# Editing a minibinder against an Actinomycetota cysteine methyltransferase

Target, a cysteine methyltransferase (possibly one domain of it): MADDARARRILDGVRAIPEGFVRTYGDLDPAAPRLVGRVLAGCPADVPWHRVVRADGALTQADRQAALLRADGVPLTAVGRVDLAAARLPLPPGEHLG

Starting minibinder, 92 residues: SPLEYFERIASGVEDPEGAEAFREYLASLPEDTLRAGYSDPEYAIKRLIAVAEKKLKRAIEAGDKENIRKYRRRIKTYRRILELVREEARAA

The site combines the target's Ala16–Phe21, Arg70–Pro75 and Leu84–Pro93 stretches. Pro18, Phe21, Leu89 and Pro90 offer nonpolar surface, with exposed backbone and acidic Glu19 nearby. The binder faces them mainly with helices 3 and 4.

All structures and binding effects here are computed, not measured. Each trial edits the current lead, the best binder design so far, and is compared with it.

## Trial 1: Arg74→Asp

This edit reverses a charge in binder helix 5, where Arg74 has no consistent target contact. The variant is a poorer predicted binder, with no reliable placement on the target. Direct contacts don't explain the loss.

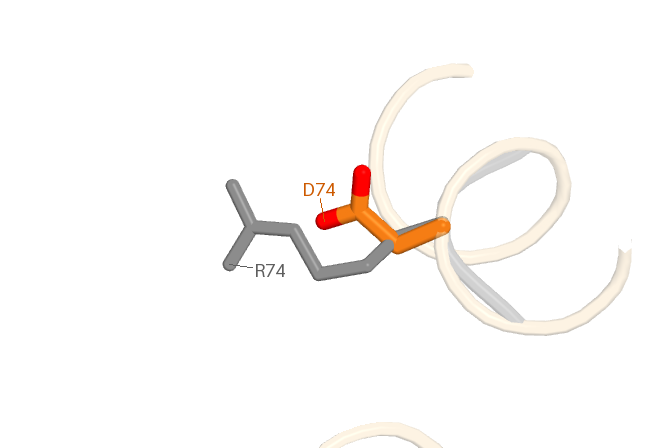
Arg74→Asp overlaid on the earlier pose, with the old side chain gray and the new orange; target residues, blue in other close-ups, are too distant to appear. Each close-up shows one of several predicted models, with close polar atoms joined by dashes; the text follows the consensus of the predictions, so the two can differ.

## Trial 2: Arg47→Tyr + Val51→Asp

In helix 4, Arg47 hydrogen-bonds to the backbone of target Gly20, Gly73 and Ala86 and rests against Phe21. Binder Val51 touches target Gly20. Replacing both gives a predicted loss and an uncertain pose. Lost hydrogen bonds or an acid near target Glu19 could be responsible.

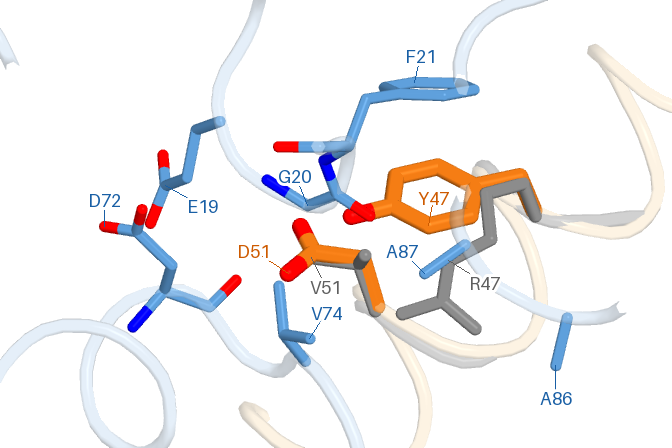
Arg47→Tyr + Val51→Asp overlaid on the earlier pose, near target Glu19, Gly20 and Phe21.

## Trial 3: Arg47→Lys

Lysine keeps the positive charge where Arg47 bridges the target's backbone segments. It makes a poorer predicted binder that cannot be placed confidently. Charge alone seems insufficient: arginine's flat guanidinium group spreads its hydrogen-bond donors more widely than lysine's single amine.

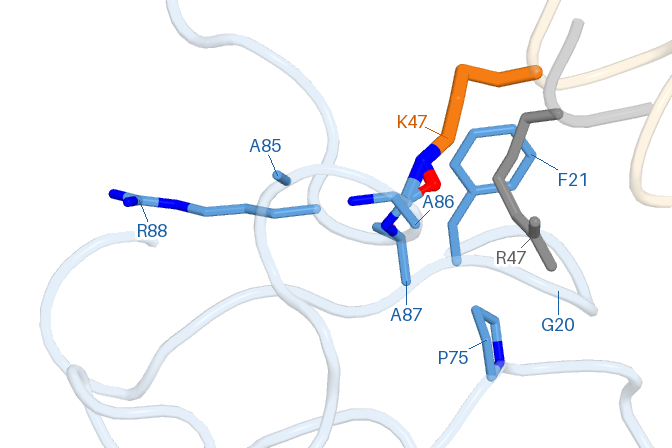
Arg47→Lys beside target Gly20, Phe21 and Ala86.

## Trial 4: Arg47→Gln

Glutamine offers a neutral amide to the same backbone partners. The outcome is a predicted loss, with the pose unresolved. Although glutamine donates hydrogen bonds, it probably lacks the reach to join these segments.

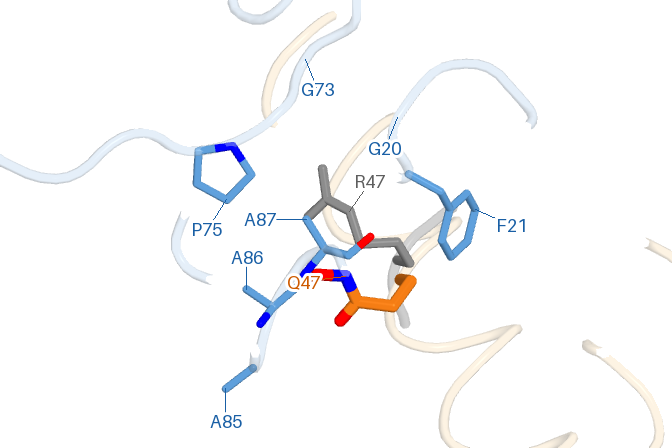
Arg47→Gln among target Gly20, Phe21, Gly73 and Ala86.

## Trial 5: Asp32→Glu

Asp32, in helix 3, has no lasting target contact, and glutamate lengthens it by one carbon. This is a better predicted binder and becomes the current lead. Glu32 reaches target Ala16, while binder Lys55 gains a hydrogen bond to the backbone of target Ala71. With charge unchanged, reach is a plausible explanation.

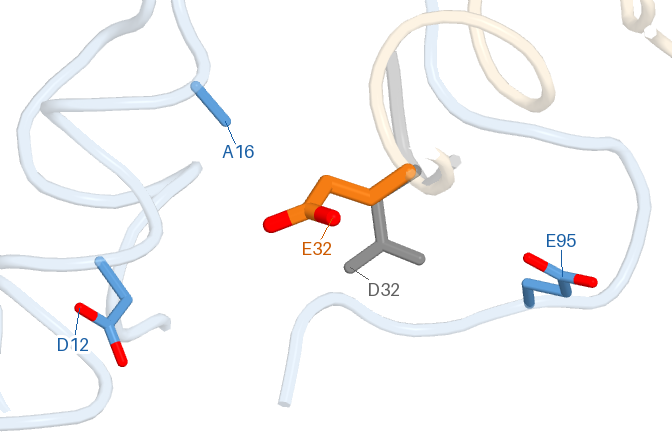
Asp32→Glu with target Asp12, Ala16 and Glu95.

## Trial 6: Arg47→Pro

In the current lead, Arg47 keeps its backbone bonds and lies against target Phe21, Pro75 and Ala86. Proline here brings a large predicted loss and no dependable pose. It cannot donate hydrogen bonds and may also distort helix 4.

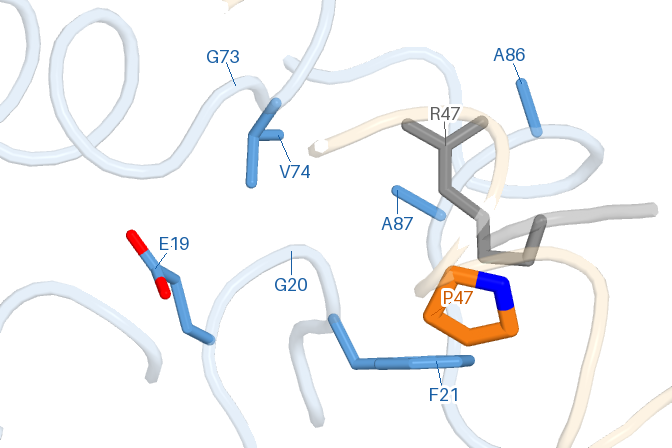
Arg47→Pro overlaid on the earlier pose, near target Gly20, Phe21 and Gly73.

## Trial 7: Arg47→Tyr

Tyrosine now replaces the bridging arginine with Val51 left intact. The result is a far poorer predicted binder whose placement is uncertain. An aromatic ring might seem suited to target Phe21, but its lone hydroxyl apparently cannot replace arginine's hydrogen bonding.

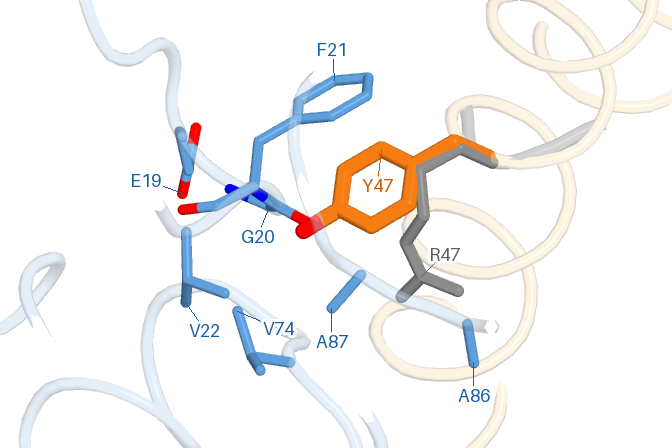
Arg47→Tyr overlaid on the earlier pose, beside target Gly20, Phe21 and Ala86.

## Trial 8: Glu53→Arg + Val85→Ile

Neither Glu53 in helix 4 nor Val85 in helix 5 regularly touches the target. Together the edits give a predicted gain, and both are carried forward.

The new residues also stay off the interface. Contacts shift elsewhere, with binder Arg47, for example, trading packing against target Pro75 for Gly20. An indirect effect through charge or helix packing is possible, but neither edit can be credited alone.

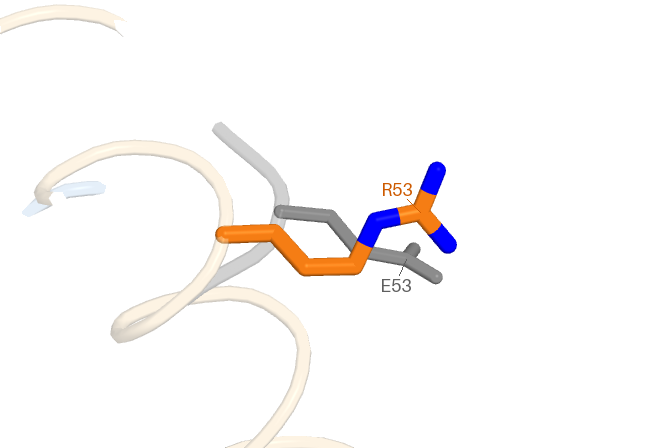
Glu53→Arg, with no target residue near enough to draw.

## Trial 9: Gly37→Phe

Gly37, in helix 3, has no side chain and no persistent target contact. Phenylalanine makes a far better predicted binder, which becomes the current lead.

The ring settles against target Pro18, Phe21 and Leu89, linking two loops. It probably fills space that glycine leaves empty, shielding nonpolar surface from water. Replacing flexible glycine may also steady the helix.

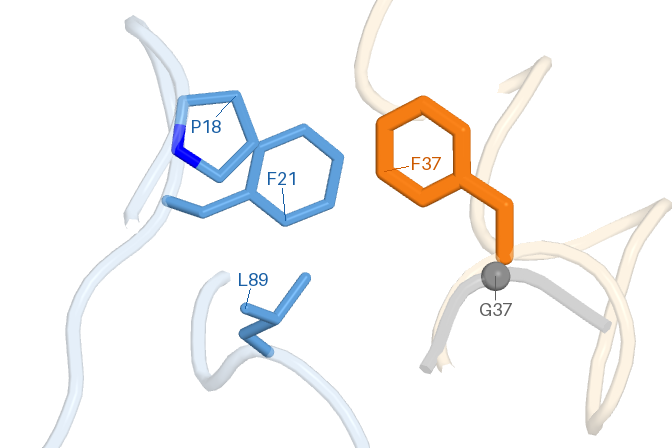
Gly37→Phe with target Pro18, Phe21 and Leu89.

## Trial 10: Glu32→Asp + Ala44→Phe

In the current lead, Glu32 touches target His96, and Ala44 in helix 4 grazes target Phe21. The pair produces a large predicted loss. Asp32 has no regular partner, and Phe44 still only brushes Phe21. The shorter acid may contribute, consistent with trial 5, and the ring may fit badly.

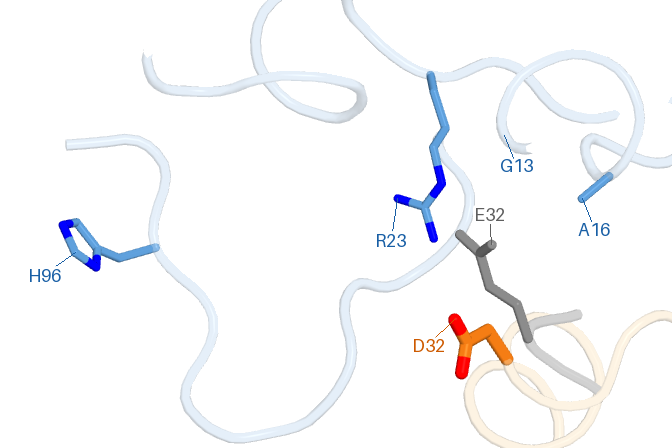
Glu32→Asp with target Gly13, Ala16, Arg23 and His96.

## Trial 11: Leu34→Ile + Ala44→Ile + Glu66→Lys

Leu34 in helix 3 and Glu66 in helix 5 lack stable target contacts, while Ala44 just reaches target Phe21. A predicted gain follows, and all three edits enter the current lead.

Ile44 nestles against target Phe21 and Pro90, whereas Ile34 and Lys66 remain off the interface. Better nonpolar packing at position 44 is a reasonable guess, but no variant isolates it.

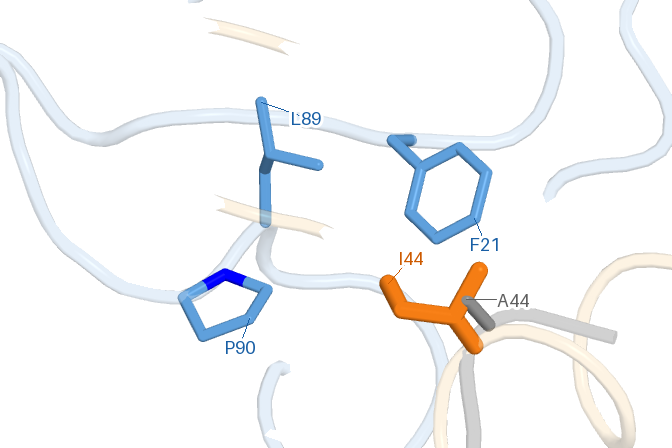
Ala44→Ile with target Phe21, Leu89 and Pro90.

## Trial 12: Leu29→Phe + Ala36→Met

Leu29, in a binder loop, skims target Pro18, and Ala36 in helix 3 sits against target Leu89. Enlarging both yields a far poorer predicted binder.

Phe29 meets Pro18, and Met36 spreads over target Arg23, Leu89, Pro90 and Pro92. However, binder Thr33 loses its hold on target Ala16 and Pro18, and binder Phe37 leaves target Phe21. The added bulk seems to displace more valuable contacts.

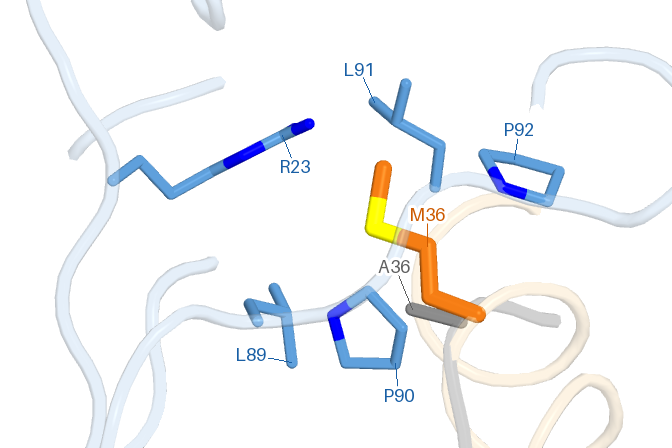
Ala36→Met near target Arg23, Leu89, Pro90 and Pro92.

## Trial 13: Ala36→Leu

Here only Ala36, the methyl group against target Leu89, is enlarged. The predicted loss is large. Leu36 touches target Leu89 and Pro92, but binder Ser39 loses target Leu91, and binder Tyr43 loses its packing against target Ala86 and its bond to Ala87. A small residue here probably lets its neighbours seat properly.

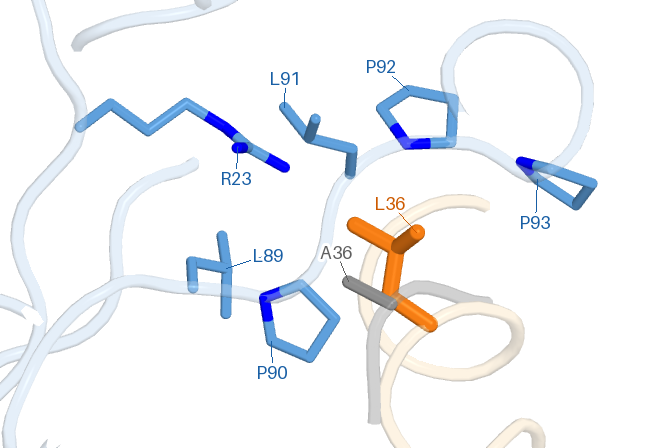
Ala36→Leu beside target Arg23 and Leu89 through Pro93.

## Trial 14: Lys54→Glu

This edit reverses the charge of Lys54, which leans on target Gly73 from helix 4. Predicted binding is essentially unchanged, and the current lead stays. Glu54 makes the same contact, suggesting that it depends little on charge.

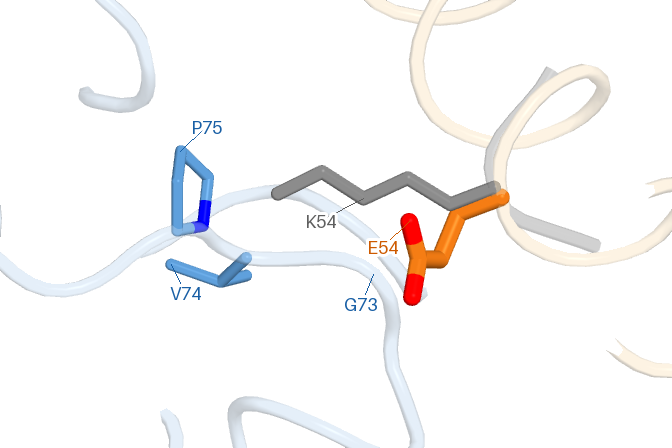
Lys54→Glu with target Gly73, Val74 and Pro75.

## Trial 15: Arg58→Trp

Arg58, further along helix 4, hydrogen-bonds to the backbone of target Arg70 and Ala71. Tryptophan gives a comparable predicted binder and is not kept. Its ring lies against the same residues, and binder Tyr38 picks up target Leu97. New packing may offset the lost hydrogen bonds.

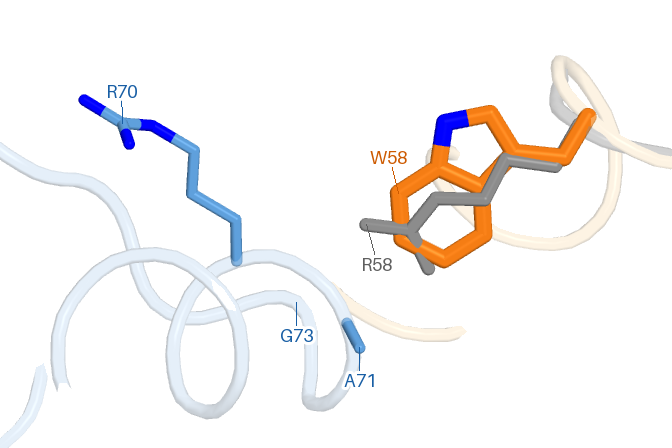
Arg58→Trp with target Arg70, Ala71 and Gly73.

## Trial 16: Pro30→Ile + Arg35→Tyr

Loop residue Pro30 contacts target Ala16, and Arg35 in helix 3 grazes target Leu91. This variant is a poorer predicted binder. Ile30 touches target Arg15 and Ala16, Tyr35 hardly reaches target Pro92, and binder Ser39 loses Leu91. Giving up proline's rigidity or arginine's charge might explain the result.

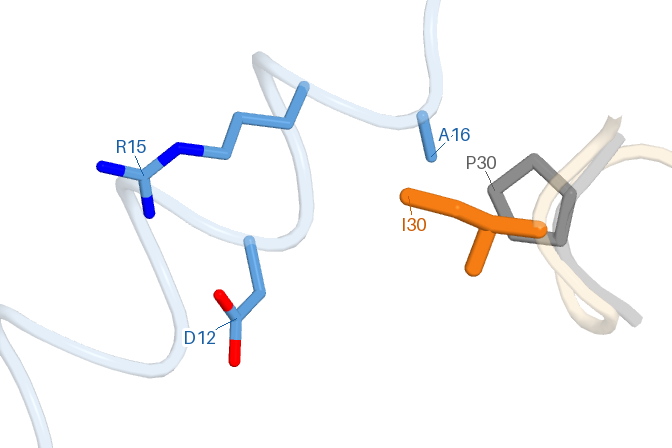
Pro30→Ile near target Asp12, Arg15 and Ala16.

## Trial 17: Arg35→Leu + Phe37→Val + Tyr43→Phe

Arg35 skims target Leu91, and Phe37 covers target Pro18, Phe21 and Leu89. Tyr43, in helix 4, rests on target Ala86 and Pro90 and hydrogen-bonds to the backbone of Ala87 and Arg88. Changing all three causes a large predicted loss.

Leu35 finds target Pro92, but Val37 falls short of the target. Phe43 keeps the ring packing without the hydrogen bonds, and binder Arg47 and Lys55 lose backbone bonds too. Both the smaller residue at 37 and the missing hydroxyl at 43 are plausible causes.

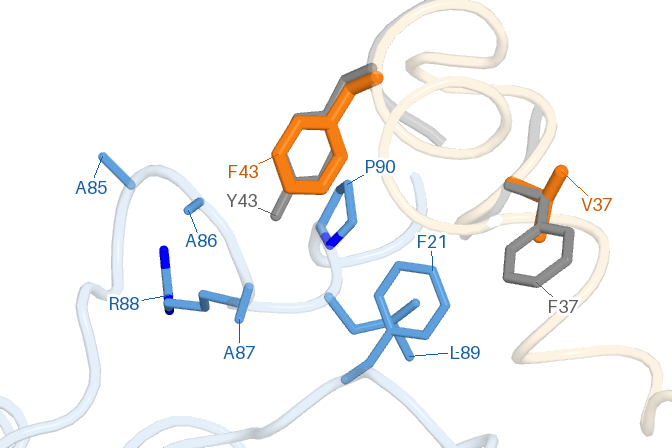
Tyr43→Phe + Phe37→Val with target Phe21 and Ala85 through Pro90.

## Trial 18: Tyr43→Val

Valine removes both the ring and the hydroxyl that Tyr43 presents to the target's Ala86–Pro90 stretch. It makes a far poorer predicted binder. Val43 has no sustained contact, and binder Arg47 and Lys55 again lose their bonds to target Ala86 and Ala71, respectively. Tyrosine likely helps position the whole helix.

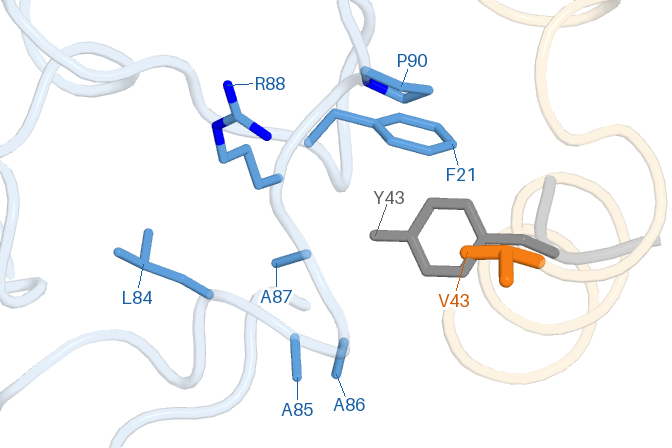
Tyr43→Val near target Ala86, Ala87, Arg88 and Pro90.

## Trial 19: Thr33→Trp

Thr33, in helix 3, hydrogen-bonds to the backbone of target Ala16 and touches Pro18. Tryptophan brings a large predicted loss. Trp33 retains both interactions and adds packing against Ala16, yet binder Phe37 loses target Phe21 and binder Lys55 loses its bond to target Ala71. As in trial 12, bulk may push helix 3 out of position.

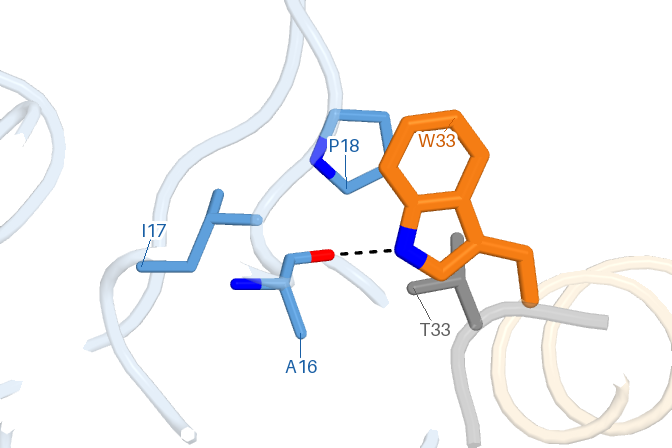
Thr33→Trp with target Ala16, Ile17 and Pro18.

## The resulting design

The best design comes from trial 11 and carries Asp32→Glu + Leu34→Ile + Gly37→Phe + Ala44→Ile + Glu53→Arg + Glu66→Lys + Val85→Ile. It is a far better predicted binder than the start, with a confidently modelled interface.

Final sequence: SPLEYFERIASGVEDPEGAEAFREYLASLPEETIRAFYSDPEYIIKRLIAVARKKLKRAIEAGDKKNIRKYRRRIKTYRRILELIREEARAA

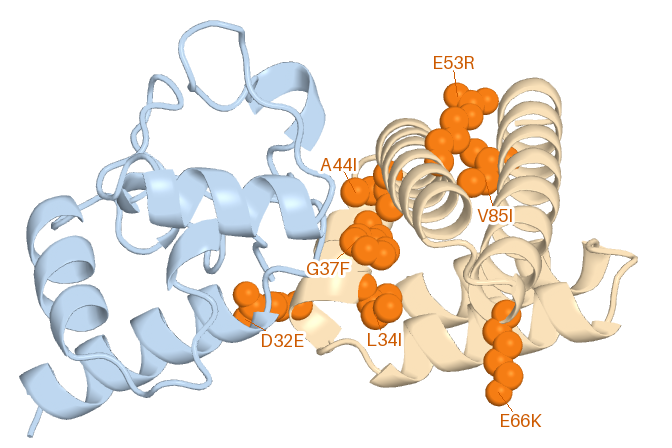
The final complex, with the target pale blue, the binder pale orange and side chains that differ from the start as orange spheres.

## What this target wants from a binder

The predictions favor a nonpolar centre covering target Pro18, Phe21, Leu89 and Pro90. Binder Phe37 is the clearest single improvement, and aliphatic Ile44 and Leu48 join it around target Phe21.

Around that centre, they favor hydrogen-bond donors aimed at the target's backbone. Binder Arg47 outperforms every replacement tried, even lysine, and Tyr43 supplies both a ring and a hydroxyl. Binder Lys55 adds a salt bridge to target Glu19, though it is never varied. At the binder's edges, glutamate is preferred to aspartate at 32, while 54 tolerates a charge reversal and 58 an aromatic ring.

The predictions argue against replacing Arg47, shrinking the aromatic residues at 37 and 43, or adding bulk at Thr33 and Ala36. Larger side chains at those last two positions gain contacts of their own while their neighbours lose theirs, so judge each edit across the whole interface.